Student: The target is a Synechococcus protein containing a BsaWI type 2 restriction endonuclease domain. Where does the binder sit?

Tutor: Two of its helices cover a hydrophobic patch ringed by polar loops. All structures and binding outcomes here are computed, not measured.

Student: The target sequence is MSGFALEKALADVYEPRLAPYGLRMRRLPRSEAESFLATLQTDVPVTKVDLFLEGEGTSGWRIFGAAHVKASIAERIQDDVPASQAFMTAGLLSIVLTMDAKSFPPPHGDCINYGELGGRSHGVEKDRLKRNYVEVNGQFDALFSFNCRTPESSAQTPSGKRIYTLCLSEDQPDKLVRFLTDRFGLLLSK

The starting 93-residue minibinder is RRRRDSDEERRRRRRVRRRAIRILVFLAALMAAIAEELSSEDGDEEDREDARDLKSFLRNLIEQALAFLRRHGGDDSHELARAFRRLLEELRR

This is the structural model for those sequences.
Amino acid sequence: MSGFALEKALADVYEPRLAPYGLRMRRLPRSEAESFLATLQTDVPVTKVDLFLEGEGTSGWRIFGAAHVKASIAERIQDDVPASQAFMTAGLLSIVLTMDAKSFPPPHGDCINYGELGGRSHGVEKDRLKRNYVEVNGQFDALFSFNCRTPESSAQTPSGKRIYTLCLSEDQPDKLVRFLTDRFGLLLSK
Amino acid sequence: RRRRDSDEERRRRRRVRRRAIRILVFLAALMAAIAEELSSEDGDEEDREDARDLKSFLRNLIEQALAFLRRHGGDDSHELARAFRRLLEELRR
Repeated sequence: MSGFALEKALADVYEPRLAPYGLRMRRLPRSEAESFLATLQTDVPVTKVDLFLEGEGTSGWRIFGAAHVKASIAERIQDDVPASQAFMTAGLLSIVLTMDAKSFPPPHGDCINYGELGGRSHGVEKDRLKRNYVEVNGQFDALFSFNCRTPESSAQTPSGKRIYTLCLSEDQPDKLVRFLTDRFGLLLSK
Repeated sequence: RRRRDSDEERRRRRRVRRRAIRILVFLAALMAAIAEELSSEDGDEEDREDARDLKSFLRNLIEQALAFLRRHGGDDSHELARAFRRLLEELRR
């Protein structure tokens, strides 16, 4: 599955970027993941959590959230909503990491990858509706897209939750690293 | 003043090179992920659609990296640009 290999790729790429801040993002062994999920009082199966977000506190490593990894957004983001709500209800972070990698229309290949989160100009309204999982309904704390065409959320959204765009070709700080560092820092200050 | 401008340009070129290398590392990880998924004999149509979408995403990313190097790179960028172009050729399968 592209999602499984993609999960490992993202974990590997972000390990050196997060380590200086006492953070890591990784798959957990099944027993460890099952034990943690049992503490959330939910029926969410372990297969619905791709990566766990961990930070090093004074008493060792602690789980502070989950990342749901998706190559494309399509209908599959809906499938992650129950797991996201379980984490958020427990006071934990729940984010989406996506390539926003949807080519339109066939044939594929050299077509510009506009994605499914409003990157295409000229009015594909249903692509913008998928942003509502974050911007309107607040069903995830944030979404990070690696597709430069994904429009970033304005500073304020109806839910207060935002879509961030990580354009790898631009010289800018890594918004995912900053977001996670800030959110874990807030956790520690309490 | 001229030394300051030269020092700033040198620091800028280092940032550009490091950025390009980070993109190459990211590309390598994603290409390995695609290769691993495509070698699976049990993939379904959704997996193949994802692989095609990821290939398109990677092609776009490589093109963006090449444009970035053209805009900001110096003479040293030719080797990096060549590496990106080789990856673009490897995506053709």

The first trial mutates the binder with R19→W + E46→Q + Q64→N. What do those residues touch?

Tutor: R19 hydrogen-bonds to the target backbone at L168 and E170, E46 forms a salt bridge with target R76, and Q64 meets target C148. The modelled interface deteriorates sharply, leaving no reliable pose. Removing charges from both ends of the site may be responsible. The starting design remains the baseline, the best so far.

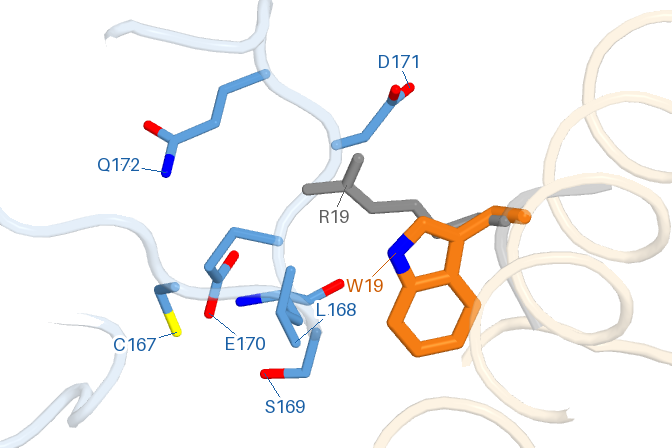
R19→W is laid onto the baseline pose near target L168, E170 and D171, with the old side chain gray, the new orange and target residues blue. Dashes in these pictures mark polar contacts in a single prediction; the description keeps to bonds found in a majority of the models.

Student: What about D47→E + S56→V + F57→A?

Tutor: D47 touches target M1, S56 hydrogen-bonds to target S103, and F57 lies against target M99, A101, F146 and N147. The trio is predicted to destabilize the complex greatly. Its placement is uncertain, but alanine plausibly leaves a cavity where the ring was.

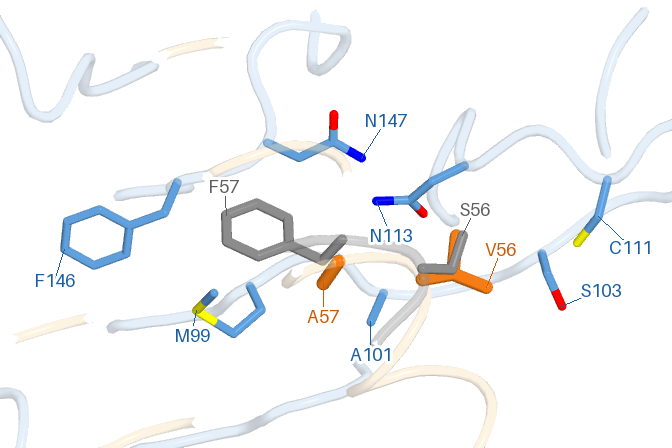
F57→A and S56→V are shown with target M99, S103 and F146.

Student: And R19→Y + D53→S + R59→Y?

Tutor: Besides R19's backbone bonds, this involves D53's hydrogen bonds to target S103 and N113, and R59's contact with target D110. By the model, binding is far less likely. No dependable pose emerges, perhaps because several polar anchors change together.

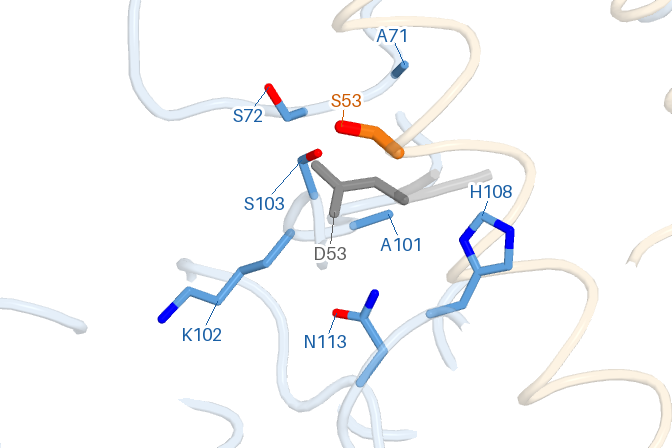
D53→S is shown with target A101, K102, S103 and N113.

Student: How does R11→A + E37→I + F68→R fare?

Tutor: R11 has no steady contact, E37 touches target M1 and hydrogen-bonds to the S2 backbone, and F68 grazes target S169. The modelled interface is about as good as before, so the baseline stays. I37 rests on S2, while A11 and R68 contribute little contact. Binder R19 and D53 gain salt bridges to target D171 and K102, possibly offsetting lost hydrogen bonds.

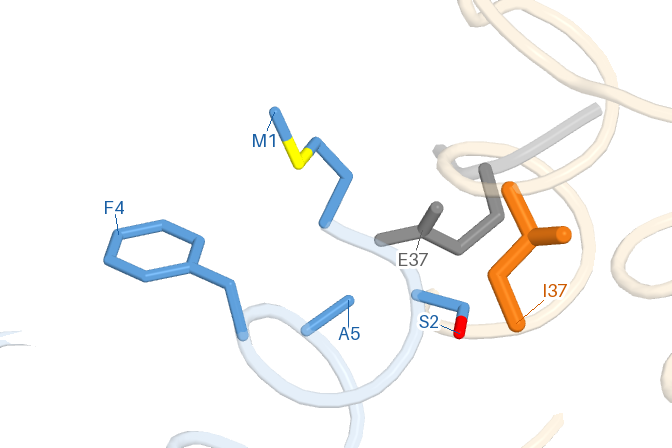
E37→I is shown with target M1, S2 and A5.

Student: Next is R22→Y + A51→L + N60→A.

Tutor: R22 sits near the like-charged target R17, A51 makes no steady contact, and N60 hydrogen-bonds to the target's N113 backbone. Predicted binding becomes much less likely, with no settled pose. Any relief from repulsion may be outweighed by added bulk or the missing hydrogen bond.

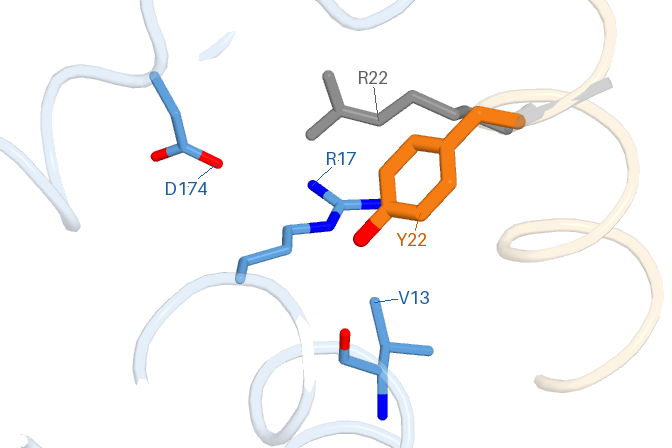
R22→Y is laid onto the baseline pose near target V13 and R17.

Student: What happens with D47→Q + F57→Y + F68→Y?

Tutor: D47 meets target M1, F57 the hydrophobic patch, and F68 just reaches target S169. The modelled interface deteriorates badly and the pose is unresolved. Burying a tyrosine hydroxyl near target M99 and F146 could be costly, though this trial cannot single it out.

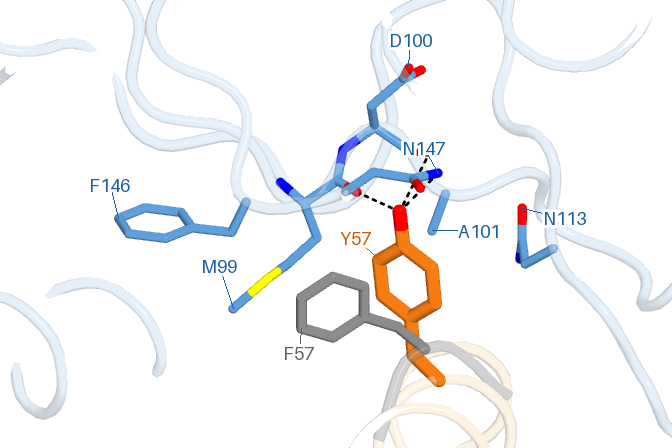
F57→Y is shown with target M99, A101, F146 and N147.

Student: And R15→H + R19→H + F57→L?

Tutor: R15 pairs with target D171, R19 holds the same loop, and F57 covers target M99 and F146. A large destabilization is predicted, without a trustworthy pose. Histidine is shorter than arginine and mostly neutral, so it probably suits this acidic loop poorly. Leucine also lacks phenylalanine's flat face.

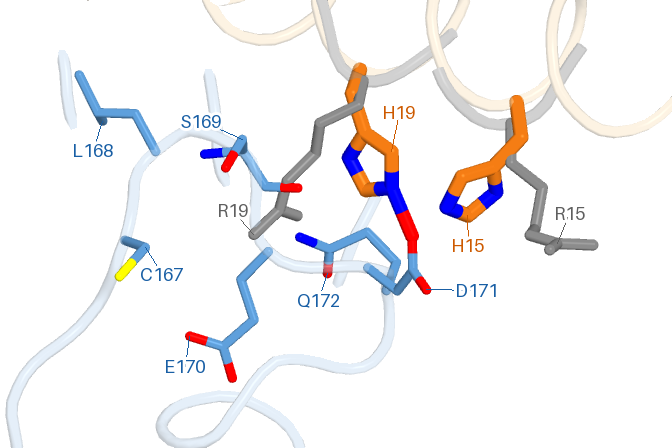
R19→H and R15→H are shown with target L168, E170 and D171.

Student: What of F26→L + D50→W + R71→K?

Tutor: F26 nestles among target L10, V13, M99, F146 and L168. D50 touches target A71 and pairs with R76, while binder R71 has no steady partner. This design is far less likely to bind, by the model, and cannot be placed reliably. Underfilling the patch and losing the salt bridge are both plausible causes.

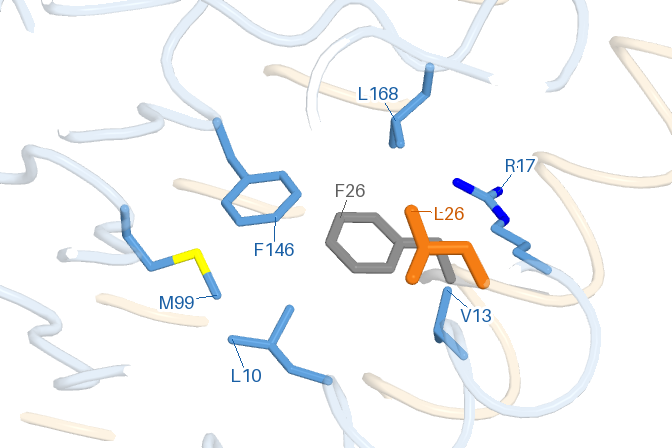
F26→L is shown with target L10, V13, M99, F146 and L168.

Student: Then comes D53→P + Q64→V + F68→Y.

Tutor: D53 grips the target loop around S103, Q64 touches target C148, and F68 skims target S169. The modelled interface deteriorates severely, with no clear pose. Proline may distort the binder's second helix, and it lacks aspartate's hydrogen-bonding side chain.

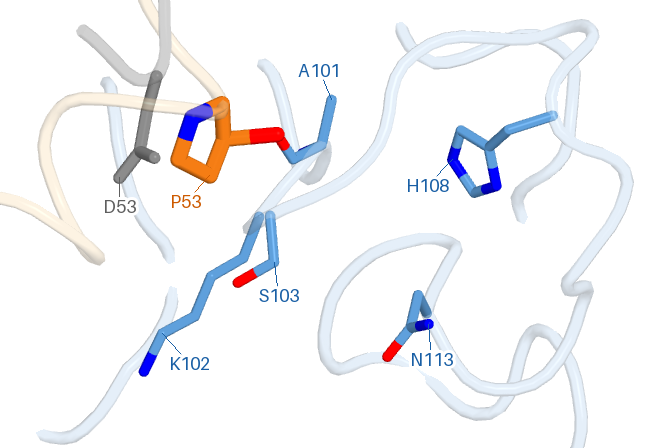
D53→P is shown with target A101, K102, S103 and N113.

Student: How about E36→L + E37→H + S56→T?

Tutor: E36 brushes target F4 and A5, E37 bonds to the target's S2 backbone, and S56 to target S103. These mutations are predicted to destabilize the complex markedly. No convincing pose remains, and the original contacts do not explain so large a drop.

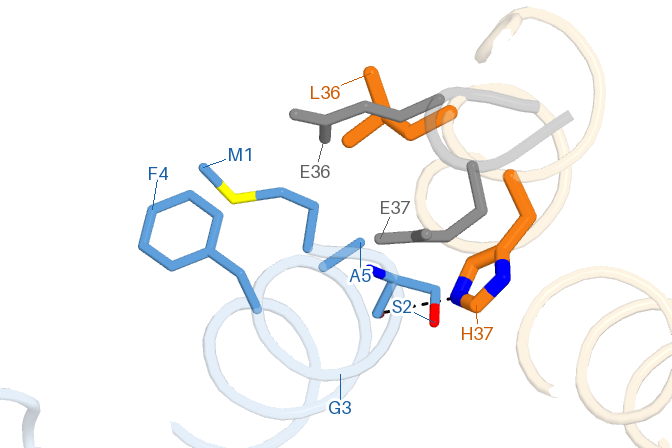
E37→H and E36→L are shown with target S2, F4 and A5.

Student: And R22→K + E37→I + S56→A?

Tutor: R22 faces target R17, while E37 and S56 hydrogen-bond to target S2 and S103. Binding is much less likely, by the model. K22 only grazes R17, I37 hardly reaches S2 and A5, and A56 merely brushes S103 and N113. Binder R19 gains a salt bridge with target D171, but N60 loses its bond to target N113. Hydrogen bonds seem to be surrendered for little packing.

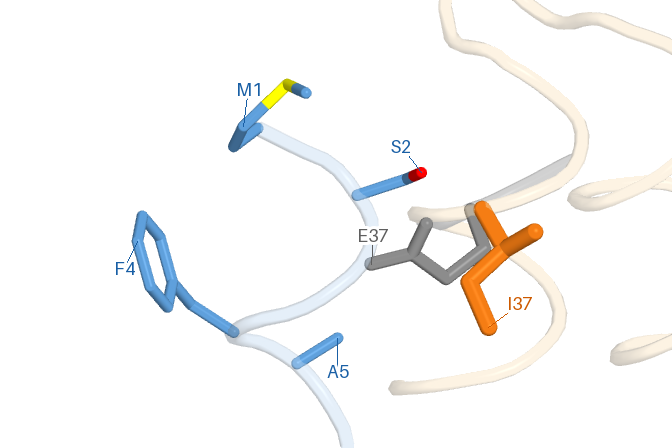
E37→I is shown beside target M1, S2, F4 and A5.

Student: What does A33→W + D53→L + N60→L do?

Tutor: A33 sits against target A5, and D53 and N60 hydrogen-bond to the target loops carrying S103 and N113. The modelled interface deteriorates steeply, and the binder's position is uncertain. Tryptophan may crowd the target helix, and leucine side chains cannot hydrogen-bond.

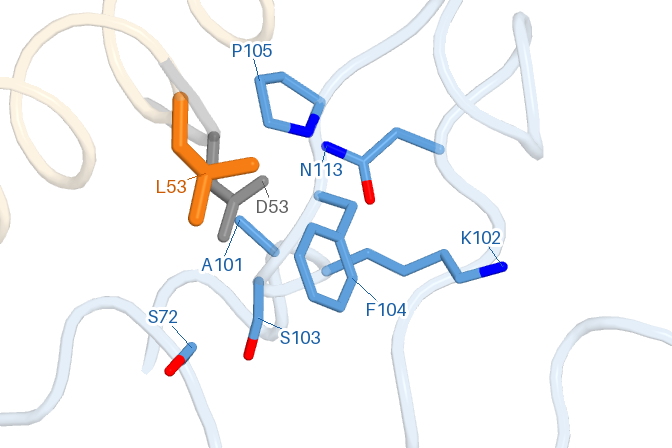
D53→L is shown with target S72, K102, S103 and N113.

Student: Next, R14→E + D50→F + F68→R?

Tutor: R14 has no steady contact, D50 pairs with target R76, and F68 lightly touches target S169. The prediction is a strongly destabilized complex with no firm pose. Since R68 appeared earlier in a neutral trial, suspicion falls on the lost salt bridge, although the charge reversal at binder position 14 could contribute.

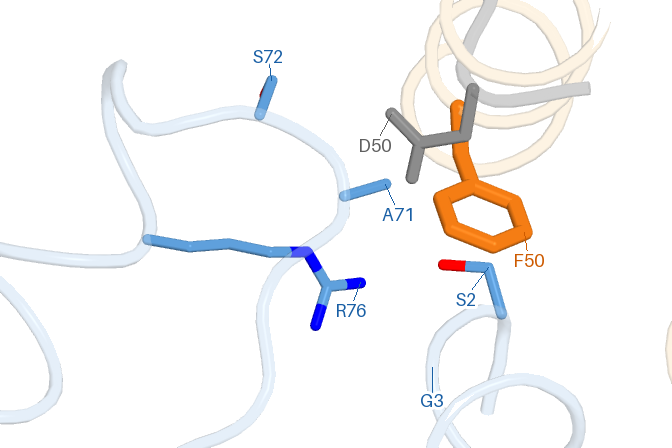
D50→F is shown with target A71, S72 and R76.

Student: What about R22→K + E37→I + S56→V?

Tutor: Again, R22 is near target R17, E37 bonds to target S2, and S56 to target S103. The modelled interface improves, and this becomes the baseline. V56 packs against target S103, C111 and N113, binder I37 and E36 meet target A5, and K22 skims target R17. Binder R19 gains its salt bridge to target D171, though D47, D53 and F57 lose some contact.

Only position 56 differs from the alanine version, so valine makes that difference, probably by filling space alanine leaves empty. It is no guarantee, since V56 also accompanied D47→E + F57→A.

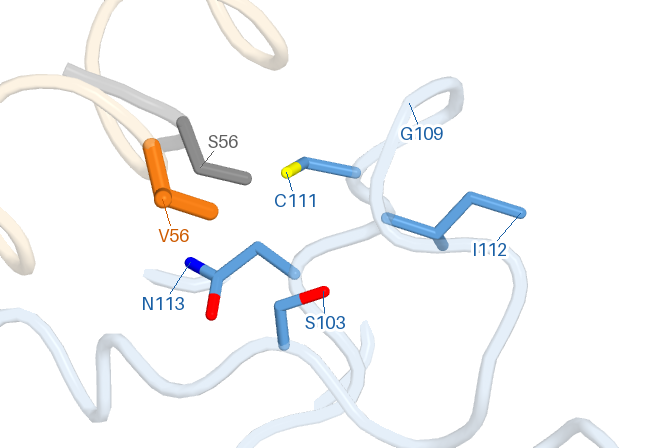
S56→V is shown with target S103, C111 and N113.

Student: From that baseline, how does E49→R + L54→I + F68→L fare?

Tutor: E49 now has no steady contact, L54 touches target L6, A71 and M99, and F68 grazes target S169. The set is predicted to stabilize the complex and is carried forward. I54 keeps L6 and A71, but both it and binder F26 lose contact with M99. R49 and L68 only brush target S103 and S169. These contacts do not explain the gain, and no single mutation can take credit.

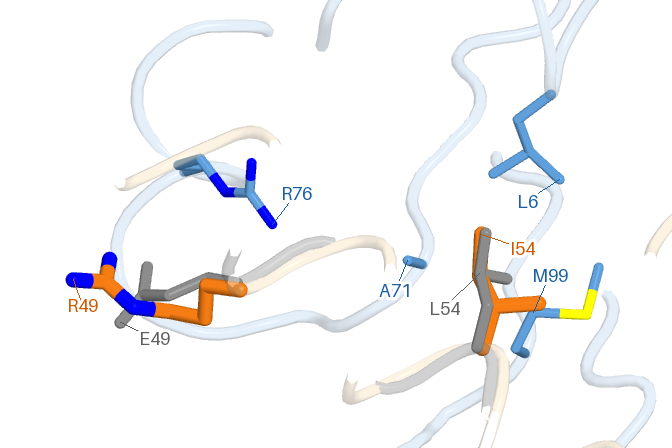
L54→I and E49→R are shown with target L6, A71, R76 and M99.

Student: Which design is best overall?

Tutor: This one, with R22→K + E37→I + E49→R + L54→I + S56→V + F68→L. Its modelled interface is confidently placed and improves on the start.

Its sequence is RRRRDSDEERRRRRRVRRRAIKILVFLAALMAAIAEILSSEDGDEEDRRDARDIKVFLRNLIEQALALLRRHGGDDSHELARAFRRLLEELRR

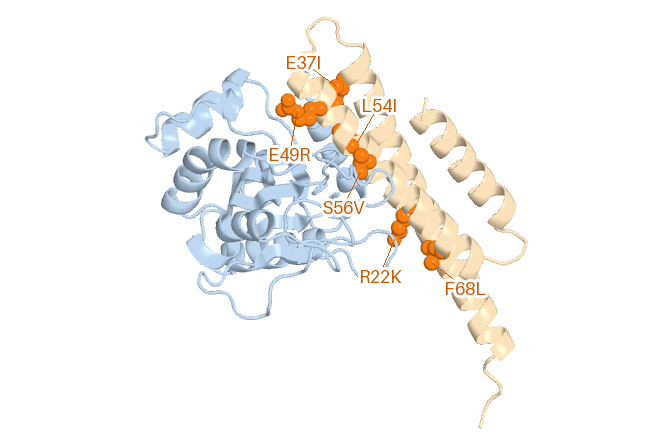
The final complex is shown with the target pale blue, the binder pale orange and mutated side chains as orange spheres.

Student: So what does this target want from a binder?

Tutor: The predictions favor a hydrophobic center, with binder F26 and F57 against target F146 and its neighbors, supported by I23, L30, I54 and L61. Around it they favor complementary charges: binder R15 and R19 for target D171, and binder E46 and D50 for target R76. Binder D53 supplies hydrogen bonds to target S72 and S103, valine suits position 56 better than alanine, and small A33 fits against target A5.

They disfavor replacing the central phenylalanines or trading the charged anchors for aromatic or other uncharged side chains. Because those mutations came in groups, the case against each one remains an inference.